Client: What is the target?

Consultant: It is a DUF3168 domain-containing protein from Hyphomicrobiales, possibly just one domain of it. The site spans several strands and their neighbouring loops.

Client: Here is the target sequence: MRACSKSRPAKPYLVERHARKGGPIMTSAAAELQRAIHATLTGAEDVVRLLGGPHVHDMAPERARYPYVTIGRTSVYDWSTSDDAGTEHLVTLHAWSQARGKAECQAVLEAAGKALEGFSPDLEGHRVVGFFREFAEVNYDPEMQLQHGLMRFRALVEEQAETV

And here is the starting design, a helical minibinder of 88 residues: DEREEFRDLIRKLIRALLRRSEETGSKVYRRAAYILKSLMRSNGPRPEEFITAIANISRSDRELRDAVFELVSRNNPDAAEDLKELLE

Predicted structure:
Amino acid sequence: MRACSKSRPAKPYLVERHARKGGPIMTSAAAELQRAIHATLTGAEDVVRLLGGPHVHDMAPERARYPYVTIGRTSVYDWSTSDDAGTEHLVTLHAWSQARGKAECQAVLEAAGKALEGFSPDLEGHRVVGFFREFAEVNYDPEMQLQHGLMRFRALVEEQAETV
Amino acid sequence: DEREEFRDLIRKLIRALLRRSEETGSKVYRRAAYILKSLMRSNGPRPEEFITAIANISRSDRELRDAVFELVSRNNPDAAEDLKELLE
Repeated sequence: MRACSKSRPAKPYLVERHARKGGPIMTSAAAELQRAIHATLTGAEDVVRLLGGPHVHDMAPERARYPYVTIGRTSVYDWSTSDDAGTEHLVTLHAWSQARGKAECQAVLEAAGKALEGFSPDLEGHRVVGFFREFAEVNYDPEMQLQHGLMRFRALVEEQAETV
Repeated sequence: DEREEFRDLIRKLIRALLRRSEETGSKVYRRAAYILKSLMRSNGPRPEEFITAIANISRSDRELRDAVFELVSRNNPDAAEDLKELLE
């Protein structure tokens, strides 16, 4: 059993974000990544125009206004090298449309994909070094009577080493 | 373990290609990284499949070939020899 040391913060105070309350904290890469994706999508004019507003959610809304996008569950895998720690995040976007055909849903996914091209947000203590679109598809869901768009990405996140 | 060393090489190469793409603005490096990443998605390539894929990518662009060879040579000299043989 190893003793837990509490005499040293994980990061120097000088790199701590001043807008955060409660002193130094370690923010998970997955949570910051999801927040950055959300901000990128809601800040993209084409995405917001197609959705009729900033309808990007982390859970399906109780009273849905269609179309809308949800940011699905993120799976995290080790992607370290001998030199650097890193993680791989599987991120899924879901688009939902009441349109009879697939065009509206496809347009939403294309706009979301374009908004995320070159996605390289500044995450405290982490760096997104790669962001890959894996695939996208639109299928009609007969039980929900909705067009369902699915777009999957993989993010390679580098853990910035604390070095002196 | 030889498999871990090879996996380490591939990951380093993908990261280096992505960094080079950002630094140069050239999409050829990012495309090469995408190809290598897609080969590793499910099961990862065998060493021979990886070397062959790198050789094929490298034949399409001289600057990419030089950068790839430099990175491979620095991280795994044995793999660099295999690559050199295929590139002739």

Consultant: Every structure and outcome here is a model's prediction, with no experimental check. Each mutant is built on the best design so far, the template, and compared with it. Mutations always refer to the binder.

Client: Take D8E/Y34F. In helix 1, D8 touches target T81 and hydrogen-bonds to S82. In helix 2, Y34 rests on target F132 and hydrogen-bonds to the F131 backbone.

Consultant: This is a far poorer predicted binder, with no reliable binding pose. One mutation lengthens an acid and the other removes a hydroxyl, but their effects cannot be separated here.

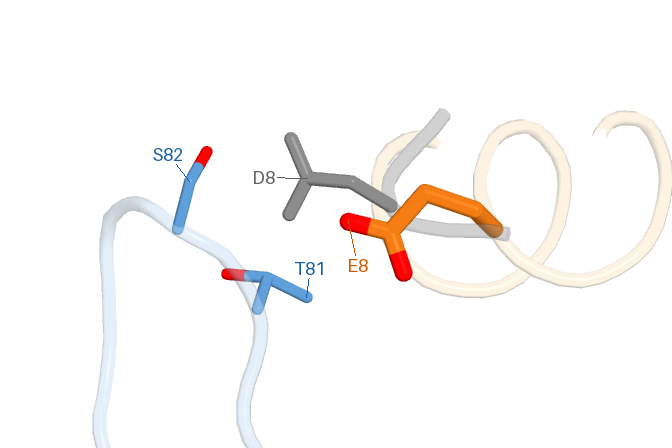
D8E near target T81 and S82, with the old side chain in gray, the new one in orange and target residues in blue. Throughout, dashed lines are the polar contacts of just the one model drawn; some don't hold up in repeat predictions, and the text doesn't count them.

Client: What about Y34R alone, replacing that ring beside target F131 and F132?

Consultant: It underperforms in silico, and its placement on the target is uncertain. A flexible, charged side chain is probably a poor partner for the nonpolar face of F132.

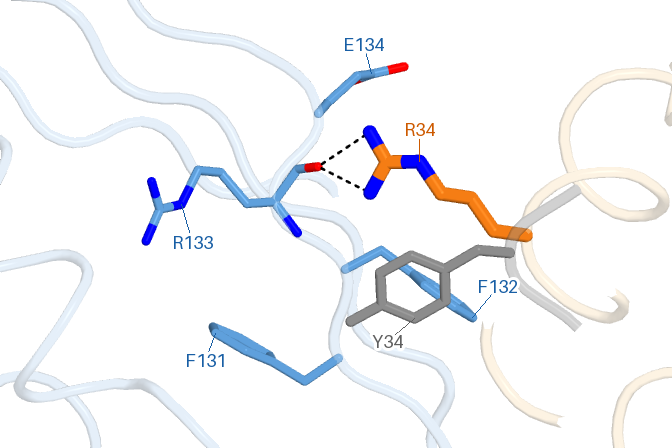
Y34R with target F131, F132, R133 and E134.

Client: And R15H/K37E? R15, in helix 1, touches target W79 and T81 and forms salt bridges with D84 and E158. K37, in helix 2, pairs with target E88, contacts F132 and L156, and lies near the like-charged R154.

Consultant: The pair is expected to hurt badly, and no dependable pose emerges. Histidine may be too short and too weakly charged to replace R15, while E37 could repel target E88. Either or both could be responsible.

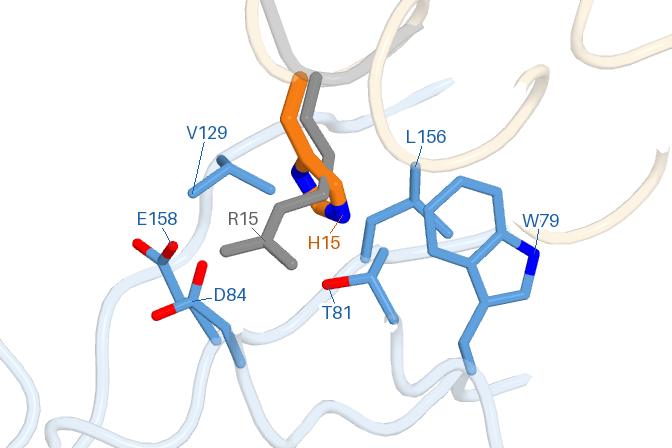
R15H, laid onto the earlier design's pose, with target W79, T81, D84, V129, L156 and E158.

Client: How does K12Q fare? This helix 1 lysine touches target T81, hydrogen-bonds to S82 and forms a salt bridge with D83.

Consultant: It underperforms by a wide margin in silico, and the model cannot dock it with confidence. Glutamine can hydrogen-bond but has no charge, which suggests that the attraction to D83 matters.

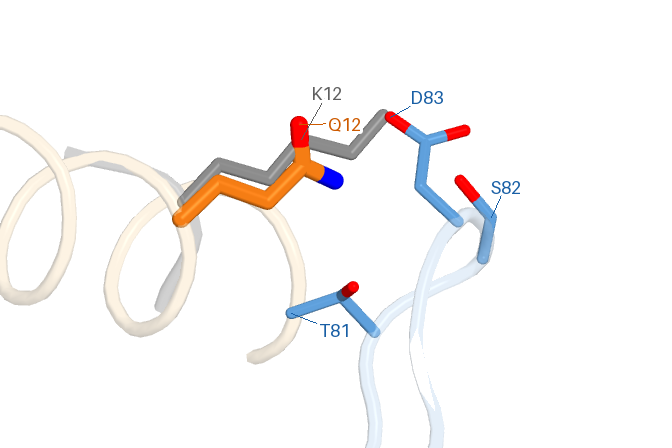
K12Q, laid onto the earlier design's pose, with target T81, S82 and D83.

Client: What happens with L71V? L71 is in helix 4 and has no lasting contact with the target.

Consultant: That gives a better predicted binder, which becomes the template. V71 also stays clear of the target, and binder R19 loses its salt bridge with target E158, so the contacts do not explain the gain.

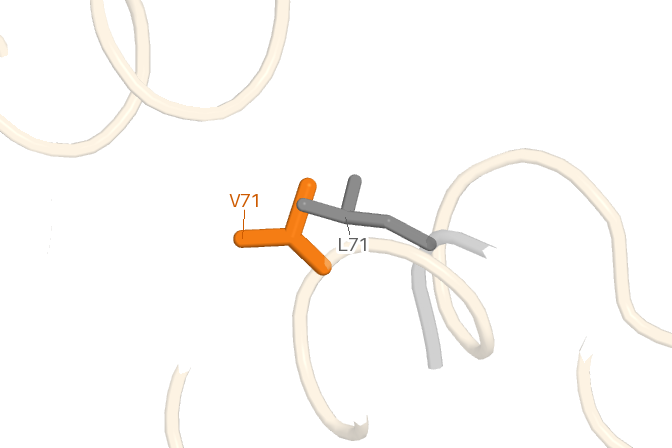
L71V, with the old binder laid onto the new pose and no target residue close enough to draw.

Client: Consider K37H, changing the lysine that pairs with target E88 beside F132, L156 and R154.

Consultant: It outperforms the template in silico and is carried forward. H37 hydrogen-bonds to target E88 and nestles against W79, F132, R154 and L156. A mostly neutral ring probably suits this mixed patch, keeping a polar link to the acid without putting a positive charge beside R154.

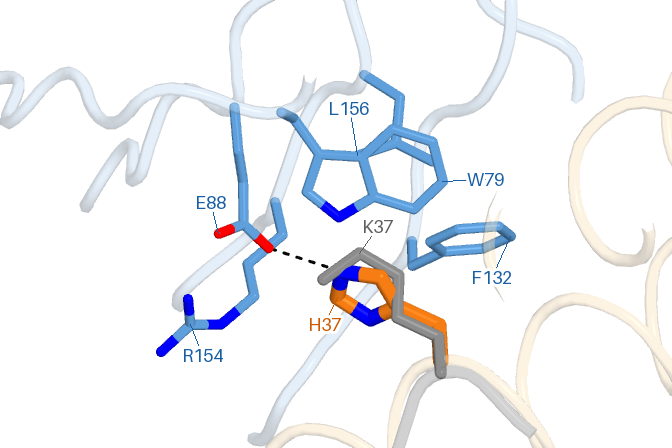
K37H with target W79, E88, F132, R154 and L156.

Client: What about D8E by itself? In the template, D8 touches target S82 and hydrogen-bonds to its side chain and backbone.

Consultant: The mutation is expected to hurt, so D8 stays. E8 makes the same contacts, leaving the cause unclear. Perhaps the longer side chain gives up more freedom to hold the same bonds.

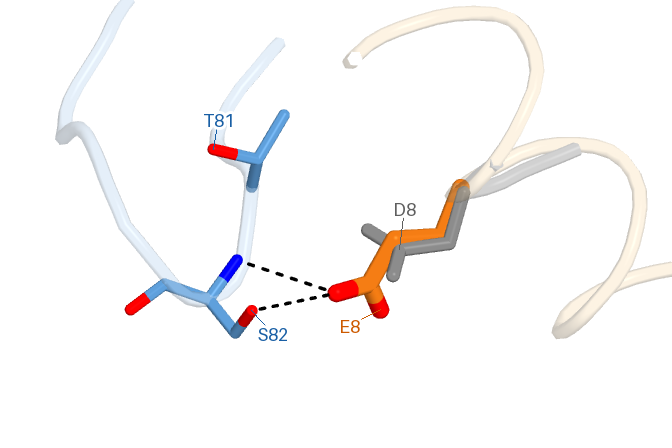
D8E, with the old binder laid onto the new pose, beside target T81 and S82.

Client: And L18F/Y34I? L18, in helix 1, lies against target V129, G130 and F132, while Y34 now touches only F132.

Consultant: This mutant is a better predicted binder and is the new template. F18 keeps the leucine's contacts and reaches target L156, and I34 still meets F132. Binder R15 gains contact with target V129, though binder R19 comes near the like-charged R127. The pair may cover the hydrophobic patch more snugly. Neither mutation can be credited alone, but position 34 evidently need not be aromatic here.

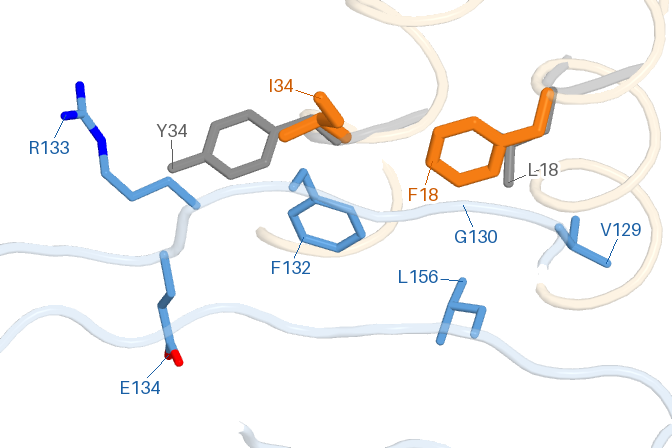
L18F/Y34I with target V129, G130, F132, R133, E134 and L156.

Client: How about I14N/R30I? I14, in helix 1, leans on target W79, and R30, in helix 2, hydrogen-bonds to the target's F131 backbone.

Consultant: In silico it falls far short of the template. N14 only grazes target W79 and L156, and I30 makes no consistent contact. Binder K12 packs less against target D83, and binder R15 trades packing with V129 for E158. A polar amide plausibly covers tryptophan poorly, but the lost backbone bond could also contribute.

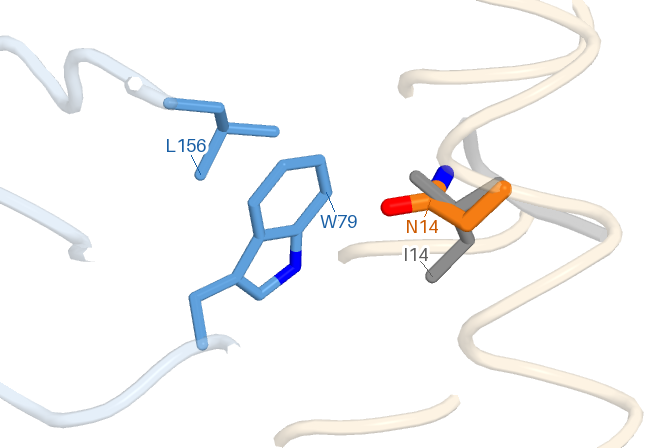
I14N with target W79 and L156.

Client: What does R19I/E49V do? In this template, helix 1's R19 has a salt bridge with target E158 but sits near the positive R127. E49, in helix 3, has no stable target contact.

Consultant: Together they are expected to help, and both enter the template. I19 rests against target R127, while V49 stays off the interface. Binder R15 loses its contacts with target W79 and T81 and is now near R127 itself. Replacing repulsion with packing at position 19 may outweigh the lost salt bridge, although E49V could play a part.

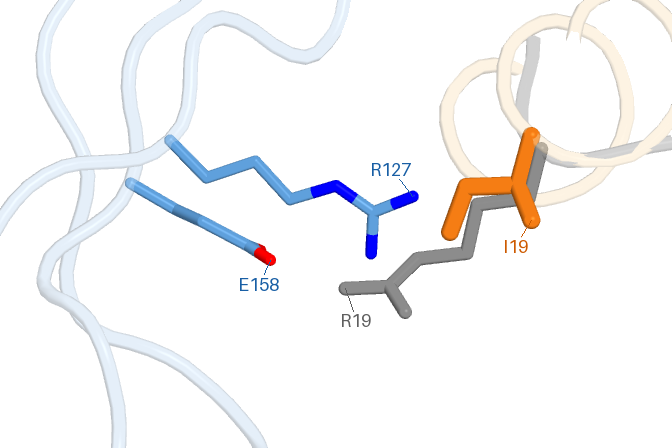
R19I with target R127 and E158.

Client: And R30E, at the arginine bonded to the target's F131 backbone?

Consultant: Predicted binding is essentially unchanged, so the template stands. E30 merely brushes F131. The hydrogen bond appears dispensable, which points toward I14N as the trouble in I14N/R30I, without proving it.

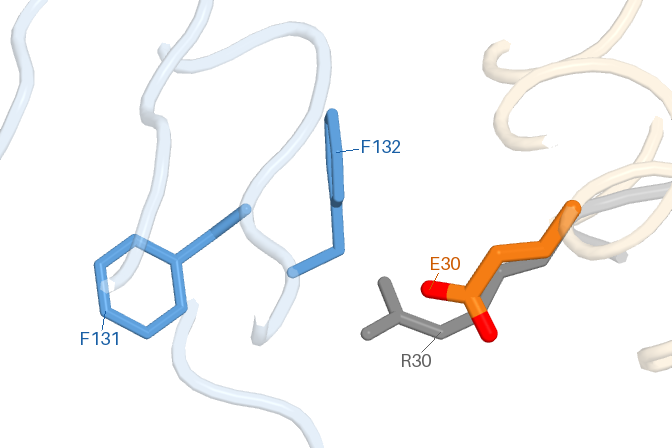
R30E with target F131 and F132.

Client: What about E22K/E63K? E22, in helix 1, forms a salt bridge with target R127. E63, in helix 4, has no regular partner on the target.

Consultant: The mutant performs about as well in silico and is not adopted. K22 hydrogen-bonds to target S120 and the backbone of V128 and V129, perhaps offsetting the lost bridge. K63 does not engage the target.

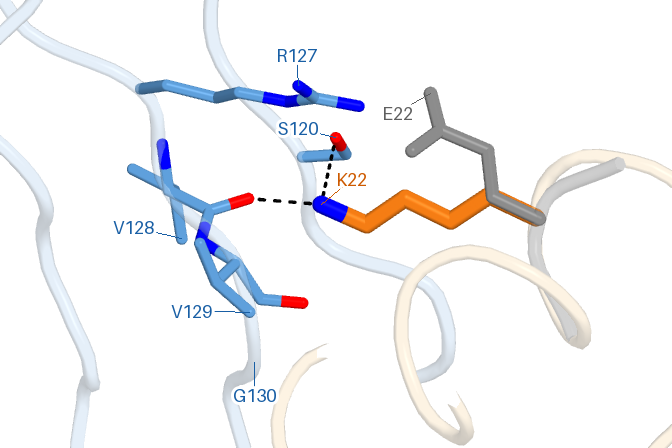
E22K with target S120, R127, V128, V129 and G130.

Client: How does E88Q compare? I mean the binder's own E88, in its terminal loop, with no sustained target contact.

Consultant: It is expected neither to help nor to hurt, and E88 remains. Q88 also stays off the target, so the charge there probably matters little.

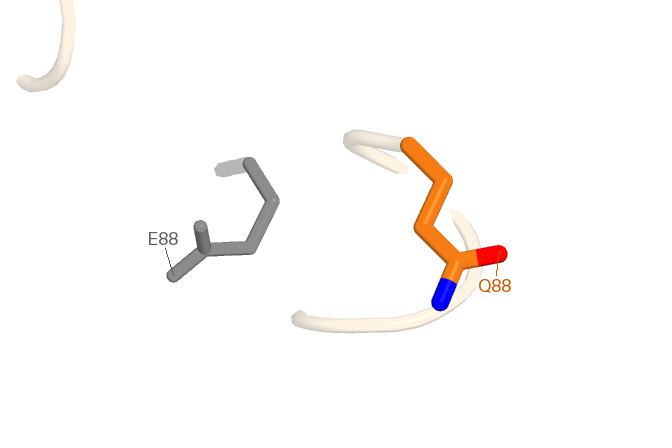
Binder E88Q, with the old binder laid onto the new pose and no target residue near enough to draw.

Client: And E22K/N56E? E22 pairs with target R127, while N56, in helix 3, makes no persistent target contact.

Consultant: It is a comparable predicted binder, leaving the template as it is. K22 again bonds to the target backbone at V128 and V129, and E56 finds no partner. Position 22 seems to accept either charge, each with its own contacts.

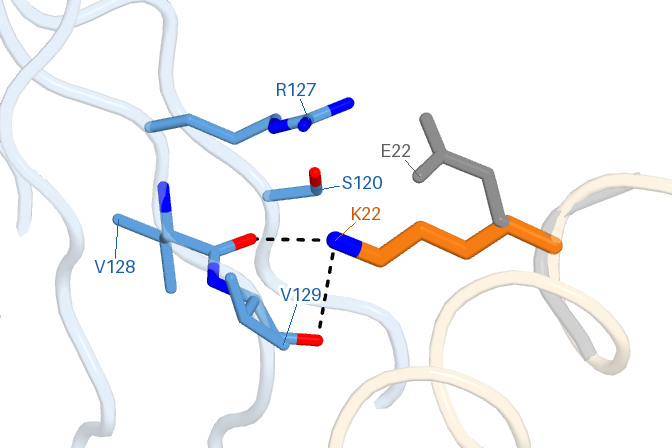
E22K with target S120, R127, V128 and V129.

Client: What about I19L, where the isoleucine lies against target R127?

Consultant: It makes no appreciable difference in silico, so I19 is kept. L19 also touches R127, though binder H37 loses contact with target R154. Either nonpolar shape seems adequate.

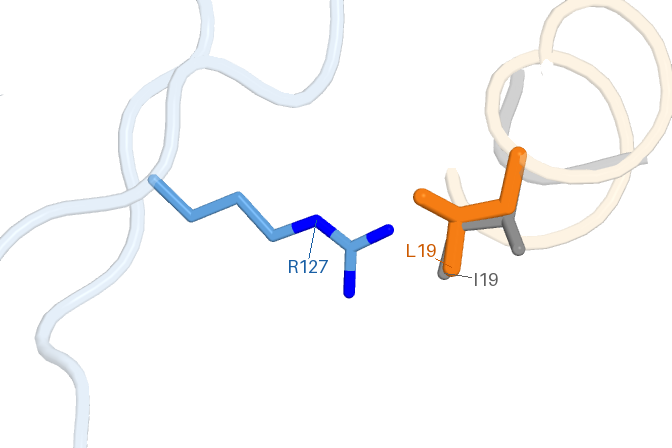
I19L with target R127.

Client: Which design is best overall?

Consultant: The one carrying L18F/R19I/Y34I/K37H/E49V/L71V. It is a far better predicted binder than the start, with a confidently modelled interface. Its sequence is: DEREEFRDLIRKLIRALFIRSEETGSKVYRRAAIILHSLMRSNGPRPEVFITAIANISRSDRELRDAVFEVVSRNNPDAAEDLKELLE

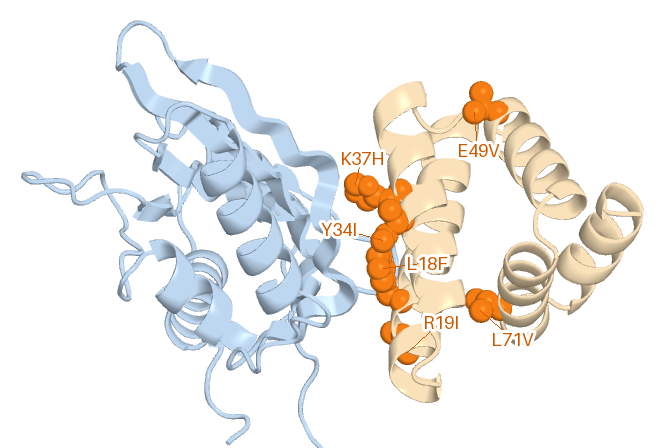
The final complex, with the target pale blue, the binder pale orange and side chains that differ from the start as orange spheres.

Client: So what does this target want from a binder?

Consultant: The predictions favor a nonpolar centre bordered by matched polar groups, presented by helices 1 and 2. In the centre, binder I14 covers target W79, F18 spans V129, G130, F132 and L156, and I34 adjoins F132. Histidine beats lysine at binder position 37, between target E88 and R154.

Along the target's acidic loop, they favor a short aspartate at binder position 8 for S82 and a lysine at 12 for D83. Binder R15 bridges to target D84 and E158, though it is only changed as part of a pair. Binder R11 and R41 pair with target D78 and E134, but are never varied. Beside target R127, isoleucine or leucine suits binder position 19, while 22 and 30 tolerate charge reversal.

The predictions argue against lengthening binder D8, neutralizing K12 or putting arginine at 34. With less certainty, because those mutations come in pairs, they also disfavor a polar residue at 14, histidine at 15 and an acid at 37.